# Reading an antibody interface with a Pedobacter immunity protein

The target is an Immunity protein 35 domain-containing protein from Pedobacter.

Target sequence, possibly a single domain: MRQLDLVTEELEAYLNEKYKYVDDSLVVLSDDTIDRGQYWLFFYINRKYLETNDLSDIIVGNAPIIINKLTGEKHTTGTVYSIEYYMNEYEKKLMR

Starting antibody Fv, with heavy (HC) and light (LC) chains each numbered sequentially: VH: EVQLQESGPSLVKPSQTLSLTCSVTGDSITSGSWSWIRKFPGNKLEYMGYIESKGKTGYHPSLKSRISITRDTSKNQHYLQLSSVTTEDTATYYCANRALSYWGEGTLVTVSA VL: DIVLTQSPATLSVTPGDSVSLSCRASQSIFMSLHWYQQKSHESPRLLIKYVSILHSGIPSRFSGSGSGTDFTLSINSVETEDFGMYFCQQRLLRPYTFGGGTKLEIK

Predicted structure:
Amino acid sequence: MRQLDLVTEELEAYLNEKYKYVDDSLVVLSDDTIDRGQYWLFFYINRKYLETNDLSDIIVGNAPIIINKLTGEKHTTGTVYSIEYYMNEYEKKLMR
Amino acid sequence: EVQLQESGPSLVKPSQTLSLTCSVTGDSITSGSWSWIRKFPGNKLEYMGYIESKGKTGYHPSLKSRISITRDTSKNQHYLQLSSVTTEDTATYYCANRALSYWGEGTLVTVSA
Amino acid sequence: DIVLTQSPATLSVTPGDSVSLSCRASQSIFMSLHWYQQKSHESPRLLIKYVSILHSGIPSRFSGSGSGTDFTLSINSVETEDFGMYFCQQRLLRPYTFGGGTKLEIK
Repeated sequence: MRQLDLVTEELEAYLNEKYKYVDDSLVVLSDDTIDRGQYWLFFYINRKYLETNDLSDIIVGNAPIIINKLTGEKHTTGTVYSIEYYMNEYEKKLMR
Repeated sequence: EVQLQESGPSLVKPSQTLSLTCSVTGDSITSGSWSWIRKFPGNKLEYMGYIESKGKTGYHPSLKSRISITRDTSKNQHYLQLSSVTTEDTATYYCANRALSYWGEGTLVTVSA
Repeated sequence: DIVLTQSPATLSVTPGDSVSLSCRASQSIFMSLHWYQQKSHESPRLLIKYVSILHSGIPSRFSGSGSGTDFTLSINSVETEDFGMYFCQQRLLRPYTFGGGTKLEIK
């Protein structure tokens, strides 16, 4: 099993620990994961939306999650700026 | 590197079933999701459907009565079947991963009497 | 279905020009917009995912912007290898849909 697969499963479990909605869960969109060398960027959404294909079922505030490959530390991005903005800011921290 | 290659007939008669194979090398088809896309004359692209890593499928609503996407994990291949074809199904057919970051070379299929 | 309208249909330019290609969605697709290039006799290739994230190996002269319904692909200083078709795609709602394409051609 690849390291990415294990990290993906662990992230999905982590997200669902705090998600307290009946008959719904969060799903990492593993096919959309971006590998930036030193970190991965993960996207996620709620399962109900994926099943119904109905925008009324979509969650909000599901900012992509960065995971550092070396440390395993999670960093939640945001929804205010572009995804590229958050990636660039994170990469500046790595260069410190 | 992941590589995809379509294979199958280039000519199919109306009312027959179009059957195409996508052979994948460089990764296991159980590690990702795979899709079929076609390009009609006139440069119109259509996303036909997908098969997920765990085997669940999703199809374009206009095709769902005629389409089947399946796989054989031992051969590392996935398949497109499109039944009851007409001349309107003439297109170049591509297989790809779901994120569309890897595409096959494409295969032209002509539906003609 | 979500309709993606690309404009212009054809854009004729000289190498070295900077250009912008438009993609407009019939309803908000948030950031779920991707760009592909297809040169003559080749398969499409992914350029940009999620509006602005360059795919691995894509030159930095390509960039993307926008959100909601209005999106732009920009090419700073077009090179001869850039001529071909460009398609936008949404993957927010099934059926997933492509735009009609913009042909970038040499003037």

All structures and binding outcomes here are computational estimates, and none has been measured.

## The binding loops of both chains

What happens when the starting antibody receives HC p.Ser31Gly and LC p.Ile53Leu?

Prediction: Predicted affinity falls, so the start remains the running best. In CDR-L2, leucine still rests against target Ile34 and Ile83 but exchanges Met87 for charged Glu84, perhaps a poorer hydrophobic match. HC position 31 stays peripheral. Elsewhere, HC Lys56 gains a salt bridge to target Glu51 while HC Arg98 loses its packing against target Asp31. Neither swap can be blamed alone.

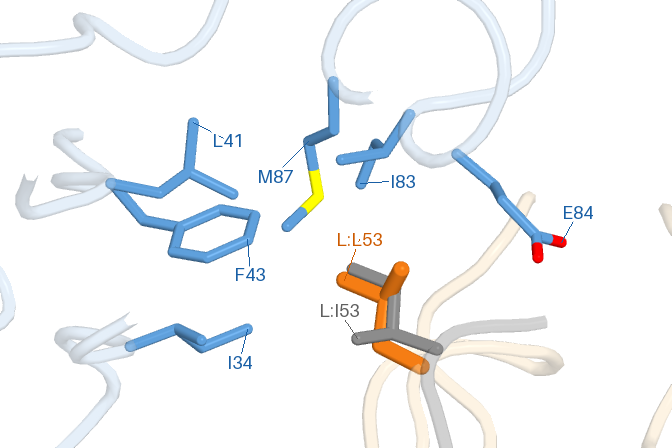
LC p.Ile53Leu near target Ile34, Ile83, Glu84 and Met87, with the old side chain gray, the new orange and target residues blue. Dashes in these pictures mark polar contacts in a single prediction; the description keeps to bonds found in a majority of the models.

How does a mutant with LC p.Phe30Gly and LC p.Leu93Phe fare?

Prediction: The modelled interaction gets much weaker, with no reliable binding arrangement. LC Leu93 in CDR-L3 normally nestles against target Tyr49, Asn53 and Leu55, while LC Phe30 grazes that leucine. A ring may crowd the first site, or glycine may loosen CDR-L1.

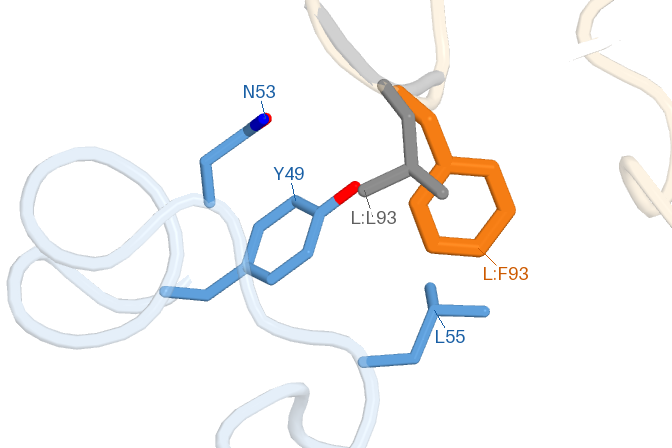
LC p.Leu93Phe overlaid on the earlier pose, beside target Tyr49, Asn53 and Leu55.

What follows from LC p.Ser52Arg with LC p.Arg94Thr?

Prediction: Predicted affinity falls sharply, and the antibody cannot be placed with confidence. LC Ser52 only skims target Ser82 and Glu84, whereas LC Arg94 hydrogen-bonds to target Leu50 and Asn53. Threonine may be too short to reach the Leu50 backbone, though either swap could be responsible.

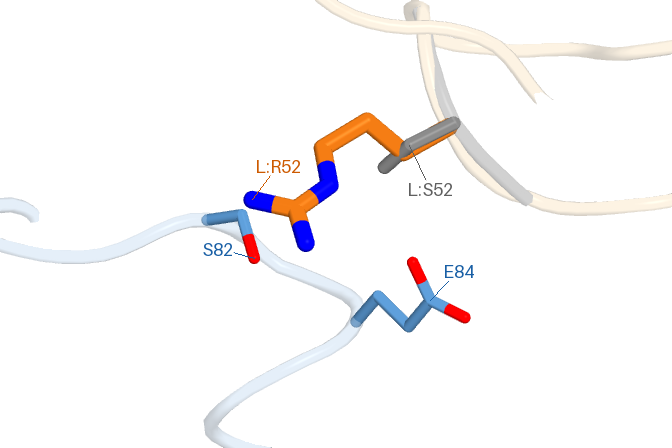
LC p.Ser52Arg overlaid on the earlier pose, beside target Ser82 and Glu84.

What do HC p.Ser31Trp and LC p.Leu92Ser do together?

Prediction: This mutant is far inferior by the score, and its placement is uncertain. Serine removes the hydrophobic side chain that lies against target Leu55, while tryptophan adds bulk where CDR-H1 brushes target Arg2. Either could upset the fit.

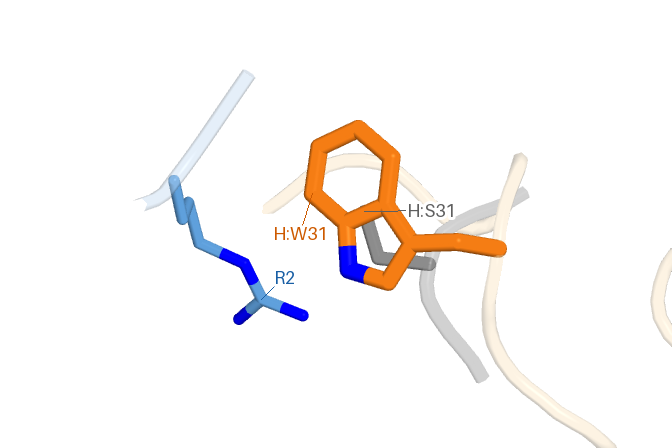
HC p.Ser31Trp overlaid on the earlier pose, beside target Arg2.

How about two aromatic swaps, HC p.Arg98Trp and LC p.Leu93Tyr?

Prediction: Predicted affinity falls steeply, no dependable complex emerges, and the start is still the running best. The rings replace HC Arg98 against target Asp31 and LC Leu93 against target Tyr49, Asn53 and Leu55. Both mutants with a ring at LC 93 fare badly, suggesting limited room, but each carries another swap.

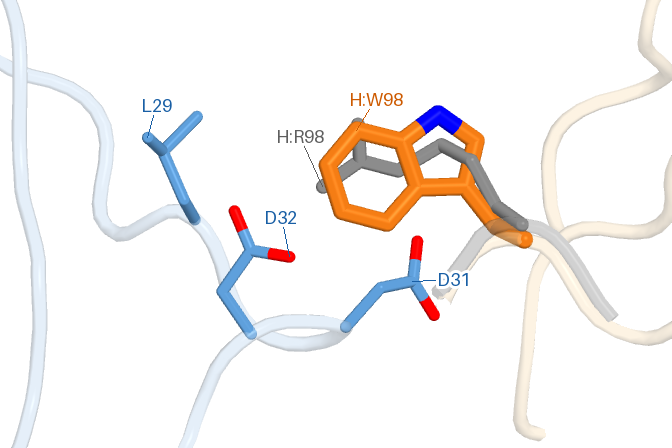
HC p.Arg98Trp overlaid on the earlier pose, beside target Leu29, Asp31 and Asp32.

## Around target Ile58 and Ser30

What does LC p.Leu92Ile do alone?

Prediction: The modelled interaction gets stronger, making this the running best. The residue keeps its backbone hydrogen bond to target Tyr49 and shifts its packing from target Leu55 to that tyrosine, which LC Leu93 relinquishes. LC Phe30 now meets target Ile58. Isoleucine branches closer to the backbone, which may seat both loops better on this hydrophobic surface.

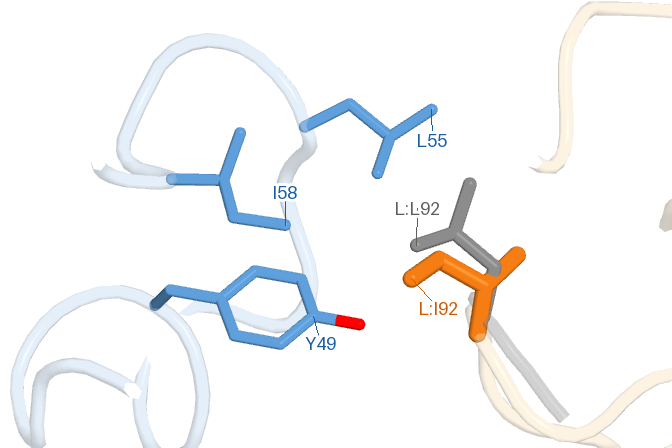
LC p.Leu92Ile with target Tyr49, Leu55 and Ile58.

What comes of adding HC p.Ser53Arg and LC p.Ser32Tyr?

Prediction: Predicted affinity rises, and both swaps join the running best. Neither serine has a consistent target partner. The longer LC Tyr32 hydrogen-bonds to target Asn62, and HC Arg53 in CDR-H2 just reaches target Ser30. Together they may outweigh the lost backbone bond from HC Ser33 to target Asp31.

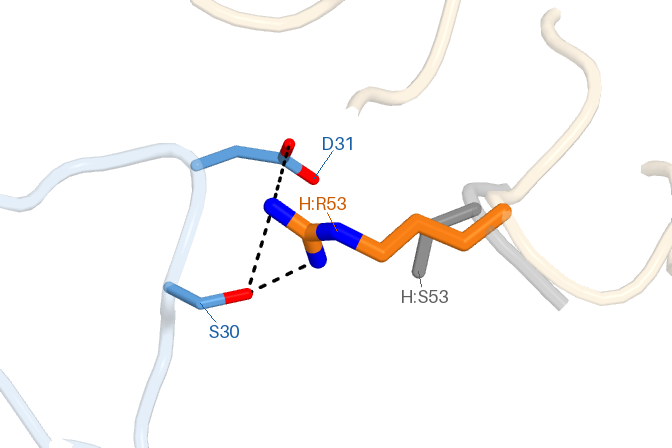
HC p.Ser53Arg with target Ser30 and Asp31.

Where do HC p.Asp27Ile and HC p.Arg53Ile lead?

Prediction: The mutant is inferior by the score. HC Asp27 in CDR-H1 gives up a salt bridge to target Arg2, and neither isoleucine finds a lasting contact. The bond from LC Tyr32 to target Asn62 also disappears. Hydrophobic side chains seem to offer this polar edge little.

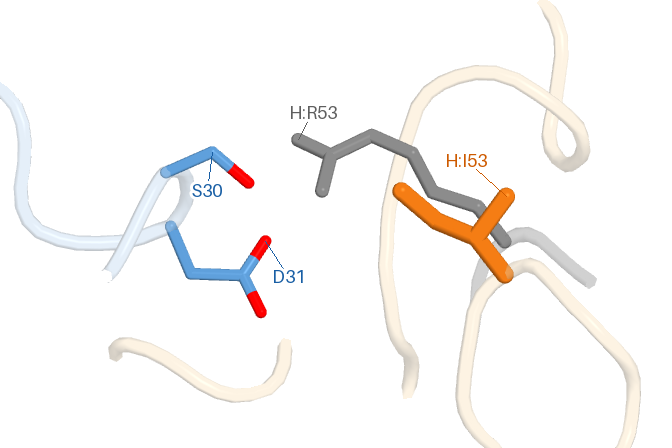
HC p.Arg53Ile with target Ser30 and Asp31.

What is the effect of LC p.Phe30Lys?

Prediction: Predicted affinity is about level, so phenylalanine stays. Its ring lies against target Ile58, whereas lysine only brushes Ile58 and Ile59, and LC Tyr32 loses its bond to target Asn62. The contacts do not explain why these losses cost so little.

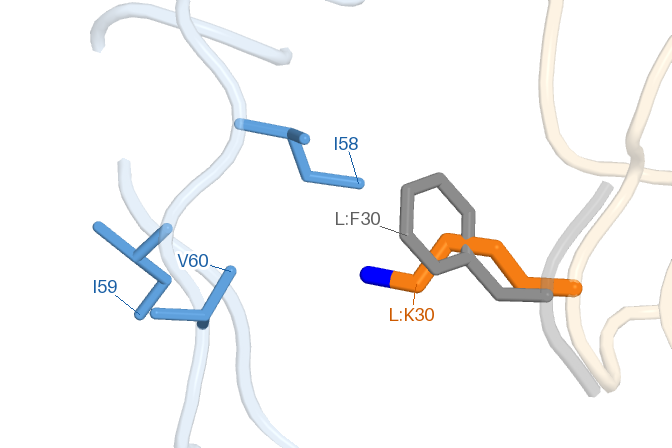
LC p.Phe30Lys with target Ile58, Ile59 and Val60.

## CDR-L2 and its surroundings

How do HC p.Ser33Asn and LC p.Ile53Ser compare with the running best?

Prediction: The modelled interaction gets weaker. HC Asn33 preserves a hydrogen bond to target Asp31, against which HC Ala99 now settles. LC Ser53 keeps target Ile83 and bonds to Glu84 but lets go of Ile34 and Met87. As with leucine here, reduced coverage of that hydrophobic patch is a plausible cause, though not an isolated one.

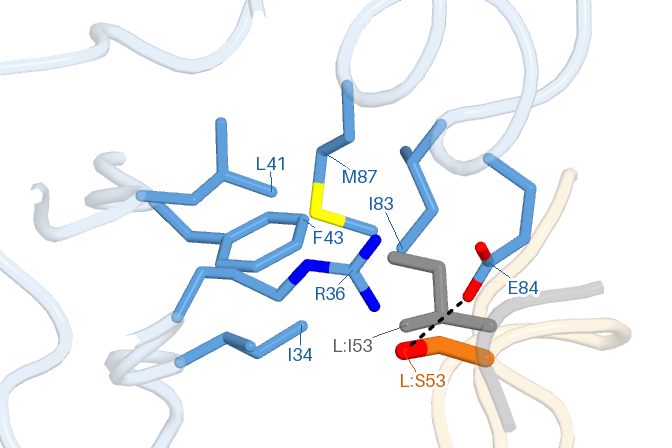
LC p.Ile53Ser with target Ile34, Ile83, Glu84 and Met87.

What happens with LC p.Tyr50Glu?

Prediction: Predicted affinity falls a long way, leaving no trustworthy pose. Tyrosine hydrogen-bonds to target Asp32 and lays its ring against Asp32 and Phe43. Glutamate removes the ring and probably brings a repelling negative charge toward the aspartate.

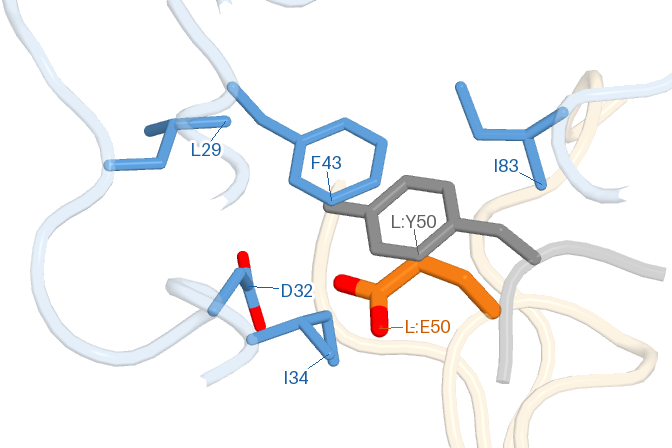
LC p.Tyr50Glu with target Asp32, Ile34 and Phe43.

And what about LC p.Ser52Asp?

Prediction: The modelled interaction is essentially unchanged, and the swap is not kept. Aspartate turns glancing contacts into a hydrogen bond with target Ser82 and packing against Glu84. Meanwhile, LC Phe30 loses its packing with target Ile58 and LC Tyr32 its bond to target Asn62, so gains and losses may cancel.

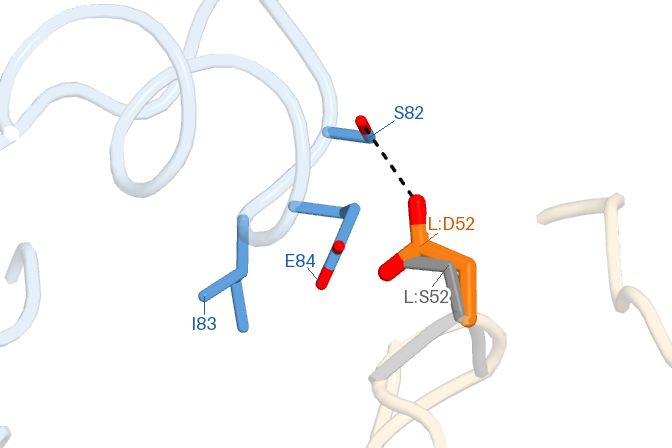
LC p.Ser52Asp with target Ser82, Ile83 and Glu84.

## CDR-L3 along target Tyr49 to Ile58

How does the interface respond to LC p.Arg94Pro?

Prediction: By the score, this mutant is far inferior. Proline still touches target Asn53, but it has neither a backbone NH to donate to that residue nor arginine's reach toward the target Leu50 backbone. Losing both hydrogen bonds probably matters most, although LC Phe30 also slips from target Ile58 while HC Ala99 gains packing against target Asp31.

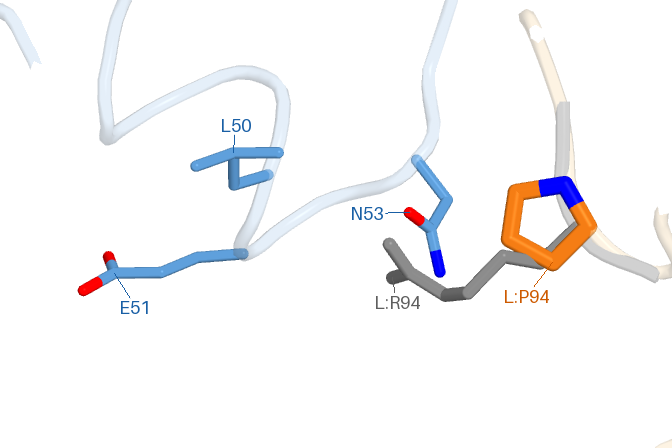
LC p.Arg94Pro with target Leu50, Glu51 and Asn53.

What does LC p.Ile92Gly change?

Prediction: Predicted affinity falls heavily. The backbone bond to target Tyr49 survives, and HC Ser33 regains its backbone bond to target Asp31, but isoleucine's packing against target Tyr49 and Ile58 is gone. Glycine may also leave the loop too flexible.

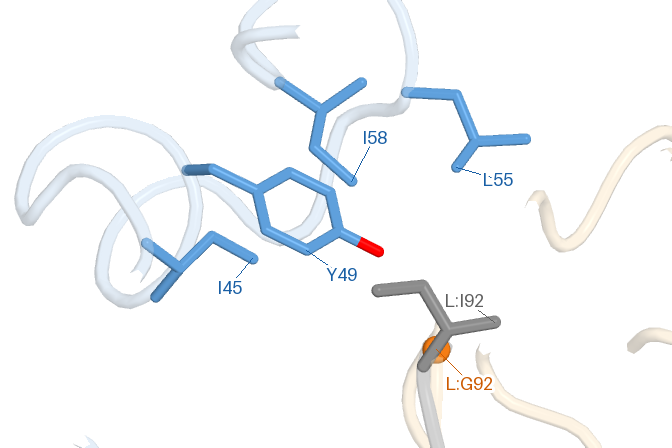
LC p.Ile92Gly with target Tyr49, Leu55 and Ile58.

What if HC p.Arg98Phe accompanies LC p.Ile92Ala?

Prediction: This mutant is superior by the score and becomes the running best. HC Phe98 in CDR-H3 leans on target Asp31, as arginine does, while LC Ala92 keeps only the backbone bond to target Tyr49. HC Ser33 recovers its backbone bond to target Asp31, LC Tyr32 settles against target Ile58, and LC Lys49 leaves target Ile34.

Alanine sheds the same packing as glycine, so glycine's trouble may be flexibility. Alternatively, phenylalanine may compensate for a cost of alanine; the pair cannot be separated here.

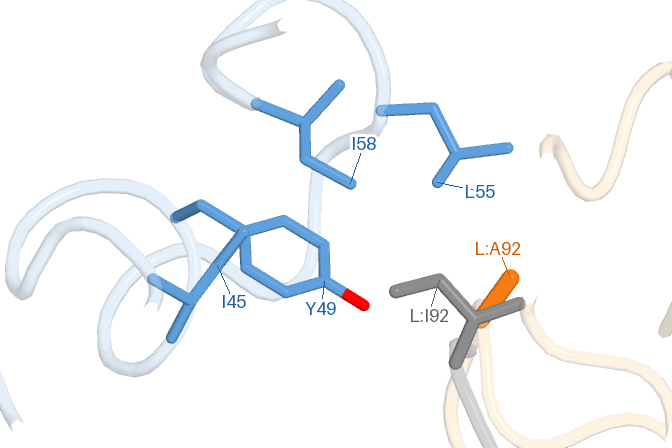
LC p.Ile92Ala with target Tyr49, Leu55 and Ile58.

How do HC p.Arg53Lys and LC p.Arg94Tyr play out?

Prediction: The modelled interaction gets far weaker. HC Lys53 trades arginine's closeness to positively charged target Arg2 for a hydrogen bond to target Ser30, which looks helpful. LC Tyr94 keeps the backbone bond to target Asn53 but loses the packing there and the bond to Leu50. Given the proline result, LC 94 is the likelier cause.

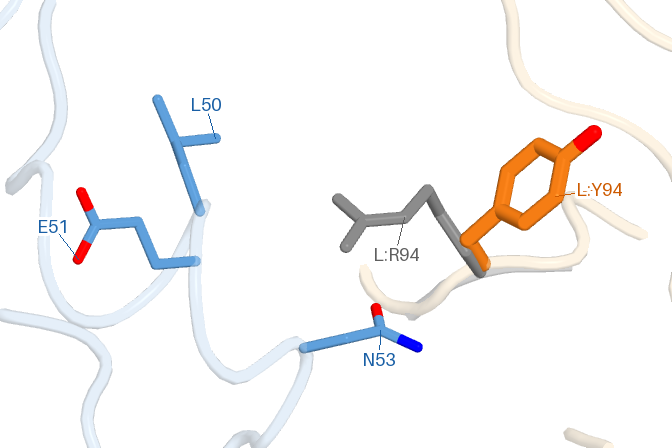
LC p.Arg94Tyr with target Leu50, Glu51 and Asn53.

## The heavy chain at target Asp31

What results from HC p.Gly32Val with HC p.Ala99Val?

Prediction: Predicted affinity holds roughly steady, and the running best stands. HC position 32 still only grazes target Asp31. HC Val99 fits more closely than alanine against target Asp31 and Asp32, and LC Lys49 returns to target Ile34. Extra nonpolar contact with charged residues may simply be worth little.

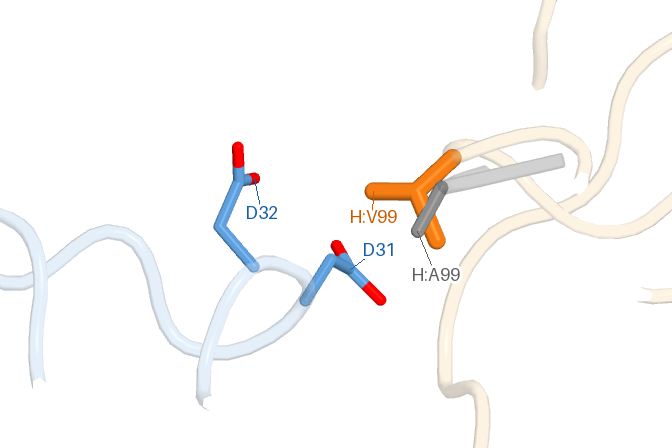
HC p.Ala99Val with target Asp31 and Asp32.

What do HC p.Ser33Arg and HC p.Phe98Met bring?

Prediction: Predicted affinity falls. HC Arg33 replaces serine's side-chain and backbone hydrogen bonds to target Asp31 with packing and a salt bridge, while HC Met98 stays against that aspartate. LC Arg91 also gains a salt bridge to target Asp32, and LC Lys49 meets target Ile34. Serine's compact geometry or phenylalanine's rigid ring may matter more than added charge pairing.

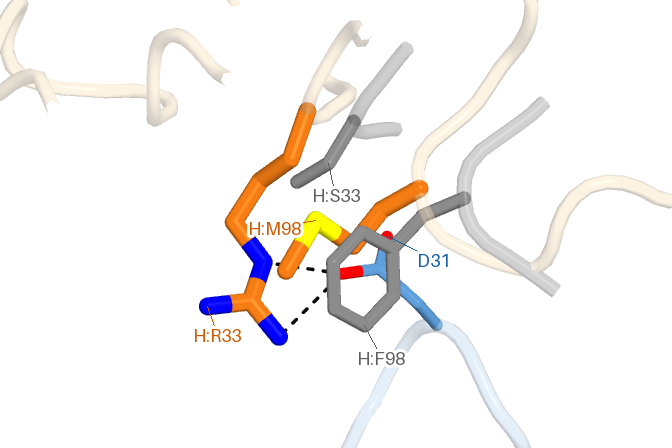
HC p.Ser33Arg and HC p.Phe98Met with target Asp31.

## The whole interface

The overall best design carries HC p.Ser53Arg, HC p.Arg98Phe, LC p.Ser32Tyr and LC p.Leu92Ala, the last reached through isoleucine. Its predicted affinity is far above the start's, and its interface is modelled with confidence.

Final sequence: VH: EVQLQESGPSLVKPSQTLSLTCSVTGDSITSGSWSWIRKFPGNKLEYMGYIERKGKTGYHPSLKSRISITRDTSKNQHYLQLSSVTTEDTATYYCANFALSYWGEGTLVTVSA VL: DIVLTQSPATLSVTPGDSVSLSCRASQSIFMYLHWYQQKSHESPRLLIKYVSILHSGIPSRFSGSGSGTDFTLSINSVETEDFGMYFCQQRALRPYTFGGGTKLEIK

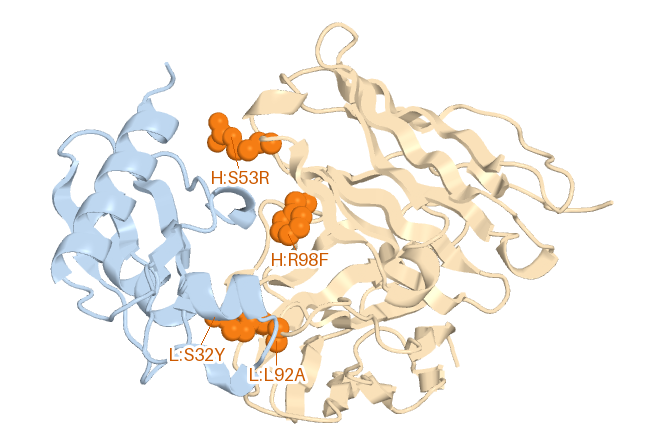
The final complex, with the target pale blue, the binder pale orange and side chains that differ from the start as orange spheres.

The predictions favor an interface carried largely by the light chain. Single swaps make the clearest case for LC Tyr50, offering a ring and a hydrogen bond at target Phe43 and Asp32, and LC Arg94, bonding to target Leu50 and Asn53. Paired swaps suggest keeping aliphatic LC Ile53 against target Ile34, Ile83 and Met87, and LC Leu93 against target Asn53 and Leu55. LC 92 bonds through its backbone to target Tyr49 and does well as isoleucine, or as alanine alongside HC Phe98.

They also favor small, polar HC Ser33 and aromatic HC Phe98 at target Asp31, and LC Tyr32 reaching target Ile58 and Asn62, introduced together with HC Arg53. They argue against glutamate at LC 50, glycine at LC 92 and replacing LC Arg94, and more tentatively against rings at LC 93 or hydrophobic residues at HC 27 and HC 53.